# Reading a nanobody interface with twinfilin-2

The starting design is a nanobody that lies across helical and strand surfaces of an ADF-H domain from zebrafish twinfilin-2.

Target: LVLVVTEELREFLARARNGTGRLIQVLIRDEQLVLGAYREPRHSWDKDYDPVLLPLLDPLEPCYILYRLDSKNAQGYEWLFISWSPDQSPVRQKMLYAATRATVKKEFGGGHVKDEMFGTVEEDICLQGYLRHIT

Starting nanobody: ELQLVESGGGLVQAGGSLTVSCAASGDISKILFTGWSRQAPGKERELVAEITRAGNINYADTVKGRFTISRDNAKNTLYLQMNSLKPEDTAMYYCAALTLAGPDLKEHWGQGTQVTVSG

Here is the predicted structure of the unmutated complex.
């Protein structure tokens, strides 16, 4: 099943990956990838992490998060690509998000992604979860 | 160019209701998000509510259940219905939009409308 990637979303991701935004949420709605949320930084990446990310997590619905770290590589700012797949979400949604993950990474640009995470509970992907992941 | 003009602010008693409006004009075709932010004296501006072009809505936890964002695409107008108002809701309320116009993502802000909630 191939989901529709609109030109609007493609253009947004292309600009956002080179910008200074802190967080992009991408959702699947009616078999389309859509923008769910966009957040500007308030503080450093580590101080923003939990206050910016955790309120956007729905315990009944998966999402994708692209989270900008303050560090850079040859492509620009480094981003964390997070797949949220809570156990209580419908199986069809979990399968759809799992199958669509590669498309989102491709549209954003894999060279901008420093690391990828997957979580079914907040502890998997919160700041402490990320810090354990990279240790 | 995109212009945003807020209206509807005023003085209201605690427990009361008020609707603020934001009229958008100019190049509105490029808007990805519209929403409301507020700033109380001595505090940082905070997001209150937002709605995407696709209709996805987010609220700040402090206003969930009390505030409702909506839009009228025929009038290019964004609304914020505020119920059960509290003194801590006192702030300048700003309409904002994020657009794809130009080389970067661009934020547009109105001048704000004052909401004052008295005890």

Numbering is sequential along each chain, with no antibody scheme applied. The nanobody's CDR3 loop sets Leu98, Leu100 and Leu105 against a patch around target Phe12, Arg15 and Tyr38. CDR1 spans helix and strand, while CDR2 hydrogen-bonds to the backbone of target Gly36. Binder Glu44, Glu50 and Arg53 form salt bridges with target Arg42, Arg39 and Glu8, respectively.

Every structure here, and every gain, loss or lack of change, is a computational estimate rather than a measurement. Each round mutates the best design so far, called the parent, and mutations carry forward only where stated.

## Round 1

Binder Phe33 rests on target Leu35, Ala37 and Tyr38, and binder Ala54 on target Val34. What happens on mutating phenylalanine 33 to tryptophan and alanine 54 to valine?

The pair is predicted to be severely damaging. No reliable binding arrangement emerges, so new contacts cannot be read. Both side chains grow, which suggests crowding against the strand, but either could be responsible.

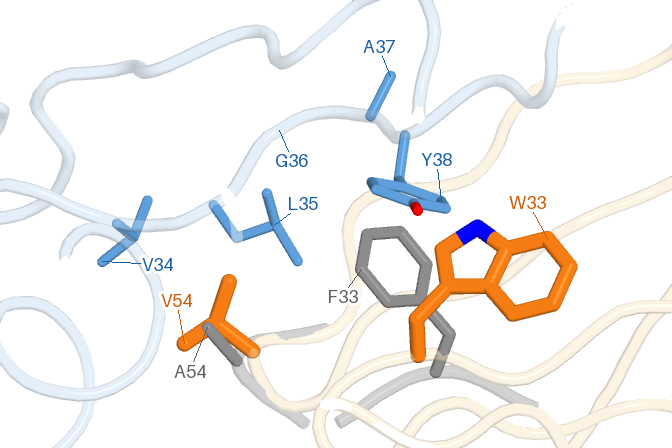
Phenylalanine 33 to tryptophan and alanine 54 to valine, with old side chains in gray, new ones in orange and target Val34 through Tyr38 in blue. Dashes in these pictures mark polar contacts in a single prediction; the text counts only contacts that most of the models share.

## Round 2

Binder Asn56 hydrogen-bonds to the backbone of target Gly36, on the strand that binder Phe33 touches. How does the design fare with phenylalanine 33 to lysine and asparagine 56 to leucine?

The calculation strongly disfavors it, and the nanobody's placement becomes uncertain. Burying a charge beside target Leu35 is a plausible cost, though the two mutations are not separated.

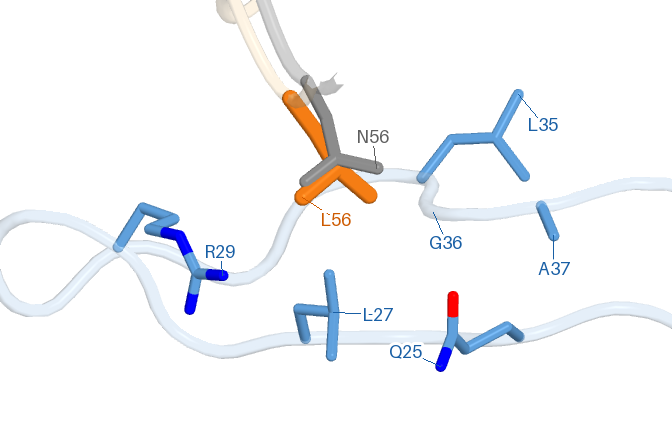
Asparagine 56 to leucine, near target Leu27, Arg29 and Gly36.

## Round 3

Binder Leu105 sits against target Phe12, Ala16 and Tyr38. What does leucine 105 to phenylalanine do?

It is predicted to be tolerated, with no clear gain, and the parent stays. The ring keeps those partners and adds target Arg15, while binder Leu100 loses touch with target Phe12. The two changes may cancel.

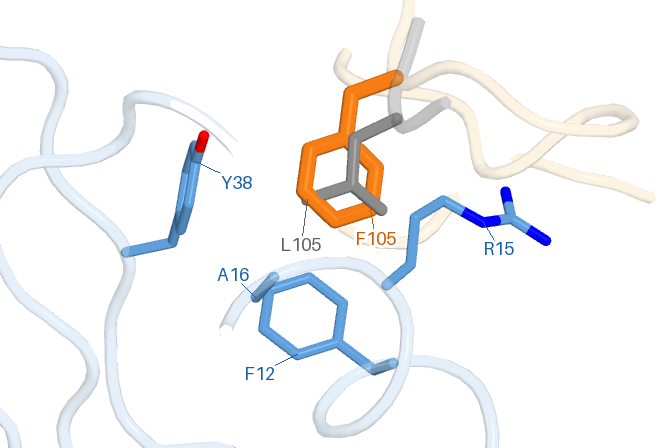
Leucine 105 to phenylalanine, among target Phe12, Arg15, Ala16 and Tyr38.

## Round 4

Binder Leu98 touches target Tyr38. Binder Leu100 lies on target Glu11, Phe12 and Arg15, with a backbone hydrogen bond to the last. What follows from leucine 98 to arginine with leucine 100 to aspartate?

The modelled interaction gets far weaker, and no trustworthy pose remains. Putting two charges into a largely nonpolar contact probably carries a heavy cost in lost hydration.

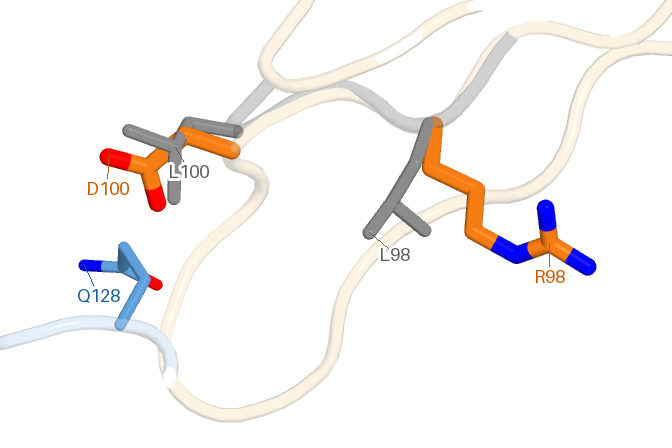
Leucine 98 to arginine and leucine 100 to aspartate, with the old binder overlaid on the new pose and target Gln128 drawn.

## Round 5

What if leucine 100 to aspartate is the only mutation, replacing the side chain that covers target Glu11, Phe12 and Arg15?

This is predicted to destabilize the complex. Asp100 forms a salt bridge with target Arg15, but leaves Phe12 and sits near the like charge of Glu11. Binder Phe33 and Ala54 also lose strand contacts. The new ion pair apparently cannot pay for the repulsion and lost packing.

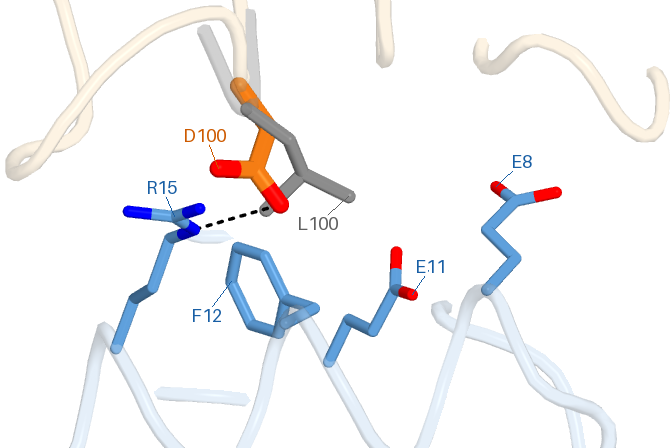
Leucine 100 to aspartate, beside target Glu11, Phe12 and Arg15.

## Round 6

Binder Leu98 leans on target Tyr38. How does the complex respond to leucine 98 to valine?

The mutation is predicted to be highly damaging, leaving no dependable model of the complex. Valine is also nonpolar, but shorter and branched nearer the backbone, so reach or shape probably matters here.

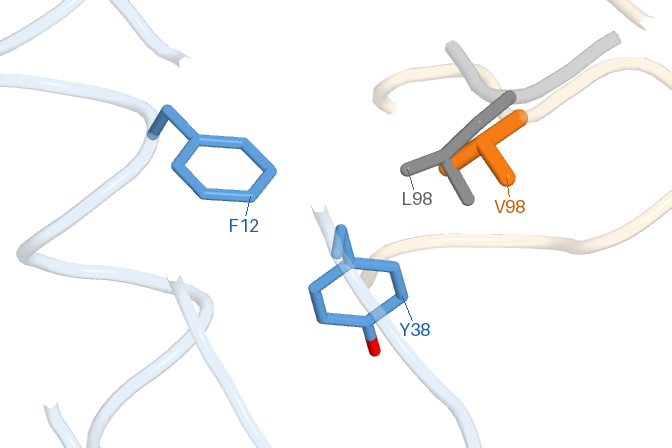
Leucine 98 to valine, with target Phe12 and Tyr38.

## Round 7

Binder Asp104 only grazes target Arg15, which binder Leu100 contacts along with target Glu11 and Phe12. What comes of leucine 100 to phenylalanine with aspartate 104 to glycine?

The modelled interaction gets much stronger, and this variant becomes the parent. Phe100 spans target Glu8, Glu11, Phe12 and Arg15. A backbone hydrogen bond to Arg15 disappears at binder position 100 and appears at Gly104. The ring may cover the helix more fully while glycine lets the loop adjust, but neither can be credited alone.

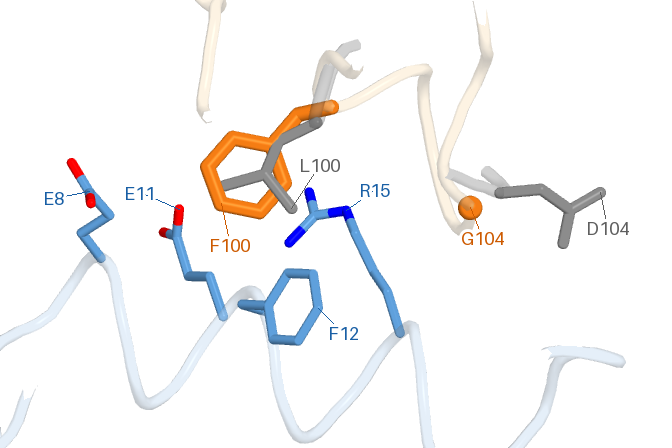
Leucine 100 to phenylalanine and aspartate 104 to glycine, with target Glu8, Glu11, Phe12 and Arg15.

## Round 8

In this parent, Asn56 hydrogen-bonds to target Arg29 and Gly36, while binder Phe100 covers the helix. What is the effect of asparagine 56 to lysine with phenylalanine 100 to tyrosine?

Together they are predicted to destabilize the complex greatly. Lys56 lies along target Leu27, Arg29 and Gly36, bringing its positive charge near the arginine's. Binder Tyr100, Leu32 and Arg53 no longer pack against target Glu8. Repulsion is a likely contributor, although the added hydroxyl may also cost something.

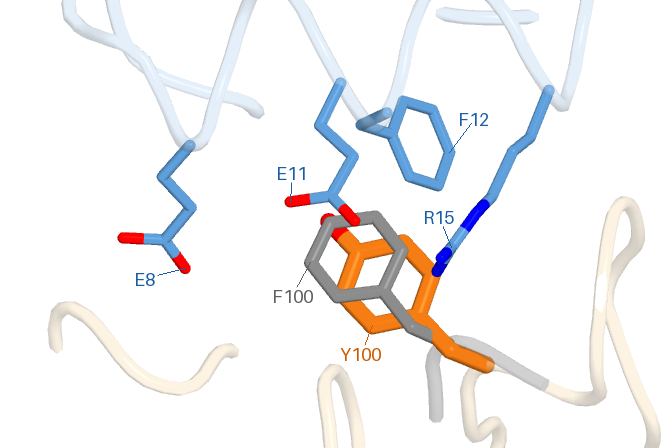
Phenylalanine 100 to tyrosine, near target Glu8, Glu11, Phe12 and Arg15.

## Round 9

The ring of binder Phe100 touches target Glu8, Glu11, Phe12 and Arg15. How does phenylalanine 100 to threonine compare?

It is disfavored by the calculation. Of those partners, Thr100 keeps only Arg15. A small polar side chain seems unable to cover this face of the helix.

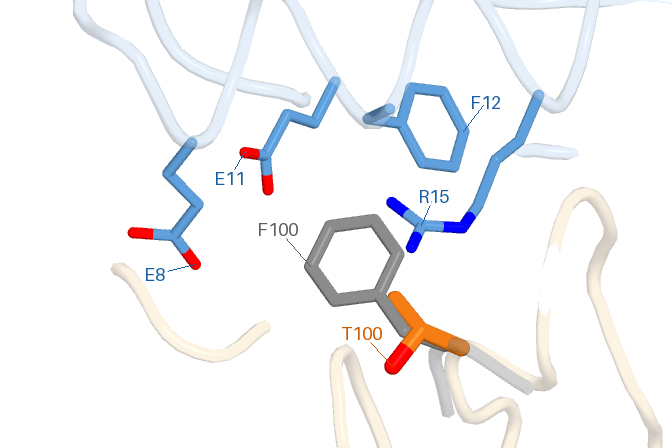
Phenylalanine 100 to threonine, facing target Glu8, Glu11, Phe12 and Arg15.

## Round 10

Binder Ala101 has no lasting target contact, unlike its neighbor Phe100 on the helix. What results from phenylalanine 100 to leucine with alanine 101 to glutamate?

The modelled interaction gets weaker. Leu100 holds target Glu11, Phe12 and Arg15 but not Glu8, and binder Glu101 merely brushes target Arg15. Leucine may fill the site less well, though the added charge clouds the comparison.

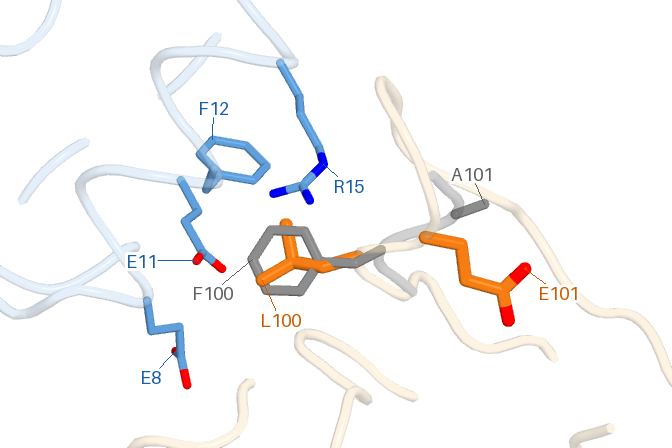
Phenylalanine 100 to leucine and alanine 101 to glutamate, with target Glu8, Glu11, Phe12 and Arg15.

## Round 11

Binder Asn56 makes hydrogen bonds to target Arg29 and the Gly36 backbone. Where does asparagine 56 to valine leave the design?

The mutation is predicted to be advantageous and is carried forward. Val56 gives up those bonds and nestles against target Leu27 and Gly36. Hydrogen bonds at a surface compete with water, so covering the leucine with a compact nonpolar group may be worth more.

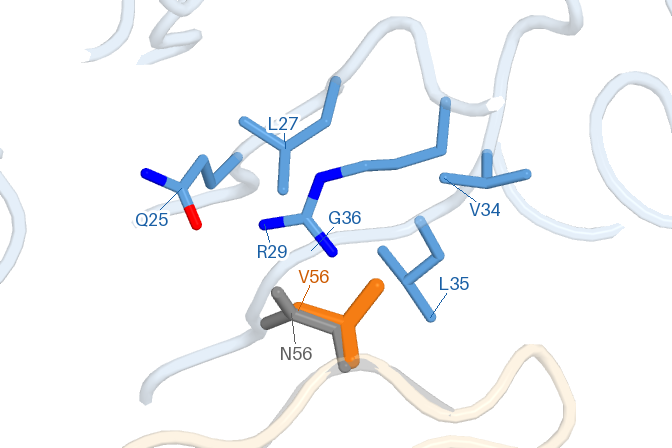
Asparagine 56 to valine, beside target Leu27, Arg29 and Gly36.

## Round 12

Binder Thr52 makes only glancing contact with target Leu35 and Gly36. What does threonine 52 to methionine bring?

The modelled interaction is essentially unchanged, so the parent keeps threonine. Met52 lies against target Leu35, Gly36 and Ala37. The contacts do not explain why this added packing earns nothing.

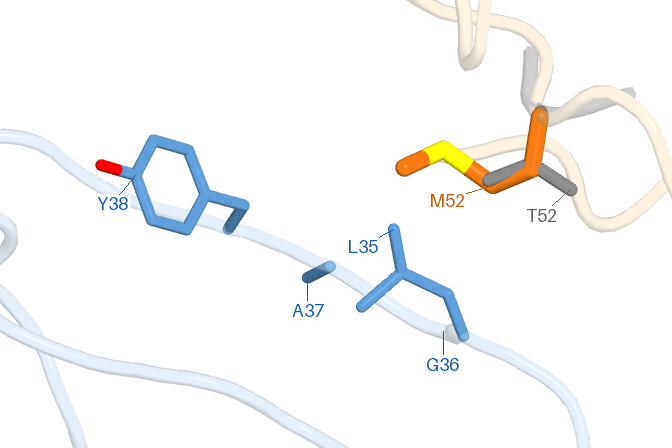
Threonine 52 to methionine, along target Leu35 through Tyr38.

## Round 13

Binder Phe33 now touches target Leu35 and Tyr38. What happens with phenylalanine 33 to isoleucine?

The change is predicted to stabilize the complex, and it joins the parent. Ile33 retains only target Leu35, so added contact is not the explanation. A more compact nonpolar side chain may simply sit more easily against the strand.

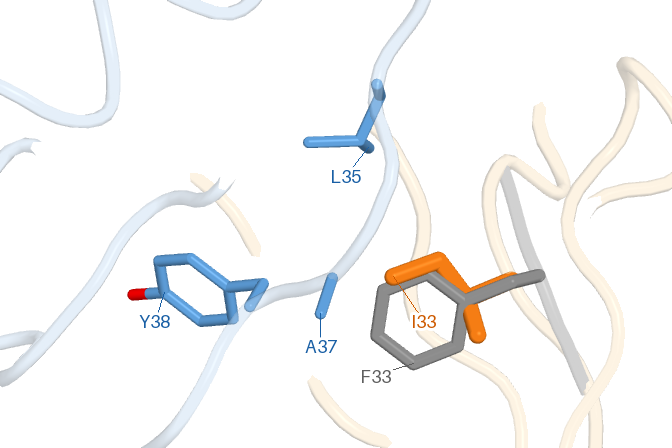
Phenylalanine 33 to isoleucine, near target Leu35, Ala37 and Tyr38.

## Round 14

Binder Phe100 still spans target Glu8, Glu11, Phe12 and Arg15. How does phenylalanine 100 to methionine fare?

It is predicted to be tolerated, about level with the parent, which stays. Met100 misses Glu8 but keeps the other partners, and binder Gly104 gains a backbone hydrogen bond to target Arg15. A long nonpolar chain can apparently stand in for the ring.

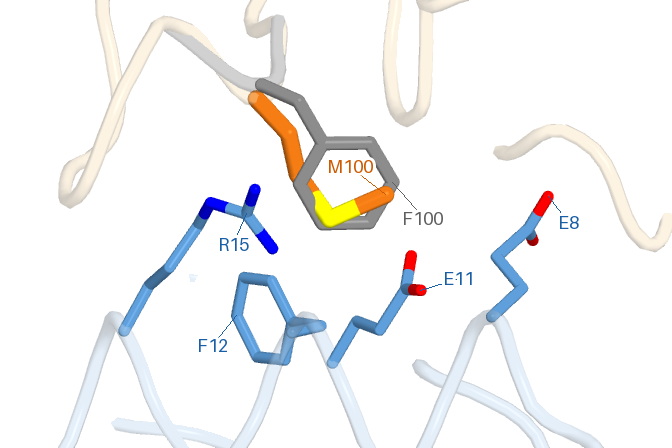
Phenylalanine 100 to methionine, with target Glu8, Glu11, Phe12 and Arg15.

## Round 15

Binder Asn58 hydrogen-bonds to the backbone of target Gly36. What if asparagine 58 to aspartate accompanies phenylalanine 100 to methionine at the helix contact?

The calculation finds little difference, and neither mutation is kept. Met100 sits as in the previous round, while Asp58 exchanges the hydrogen bond for a salt bridge with target Arg39. Since methionine alone is neutral, this looks like an even trade.

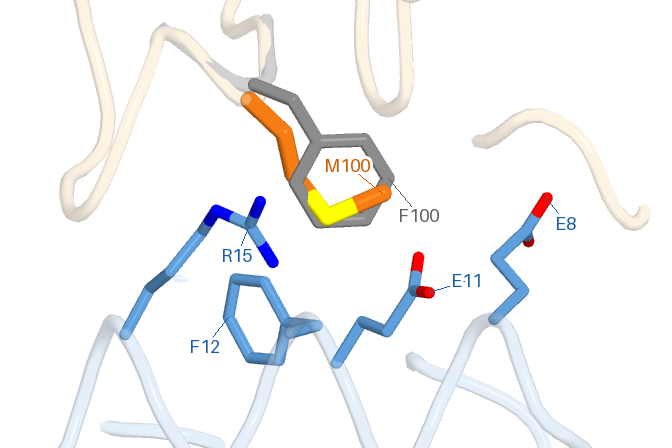
Phenylalanine 100 to methionine in the double mutant, beside target Glu8, Glu11, Phe12 and Arg15.

## What this target wants from a binder

The best design in the series comes from round 13. It differs from the start by Ile33, Val56, Phe100 and Gly104, and its predicted interaction is far stronger, with a confidently modelled interface.

Final nanobody: ELQLVESGGGLVQAGGSLTVSCAASGDISKILITGWSRQAPGKERELVAEITRAGVINYADTVKGRFTISRDNAKNTLYLQMNSLKPEDTAMYYCAALTFAGPGLKEHWGQGTQVTVSG

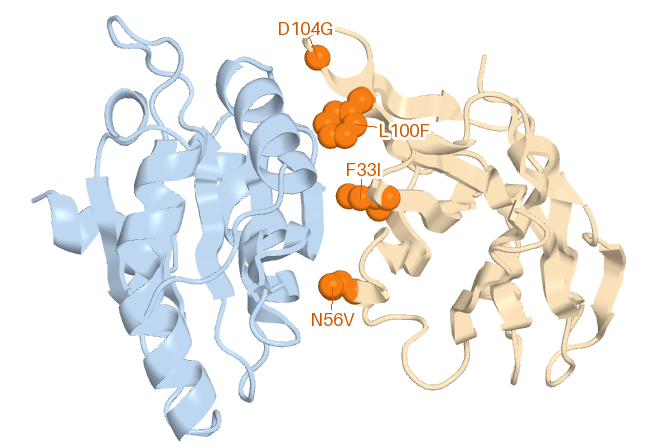
The whole final complex, with the target in pale blue, the binder in pale orange and side chains that differ from the start as orange spheres.

Around target Phe12, Arg15 and Tyr38, the predictions favor broad nonpolar cover from CDR3: phenylalanine or methionine at 100, leucine or phenylalanine at 105, and leucine at 98. Glycine at 104 is favored alongside Phe100, although its own share is unknown.

Along the strands, they favor compact nonpolar residues, with binder Ile33 on target Leu35 and binder Val56 on target Leu27. The best model also keeps binder Leu32 on target Glu8 and Phe12, binder Ala54 on target Val34, and salt bridges from binder Glu50 and Arg53 to target Arg39 and Glu8. Binder position 58 accepts asparagine or aspartate.

The predictions argue against shortening binder Leu98 to valine and against small polar or acidic residues at 100. Tryptophan or lysine at 33, lysine at 56 and arginine at 98 also warrant caution, though each appears only in a disfavored pair. An added salt bridge or extra contact does not by itself bring a predicted gain.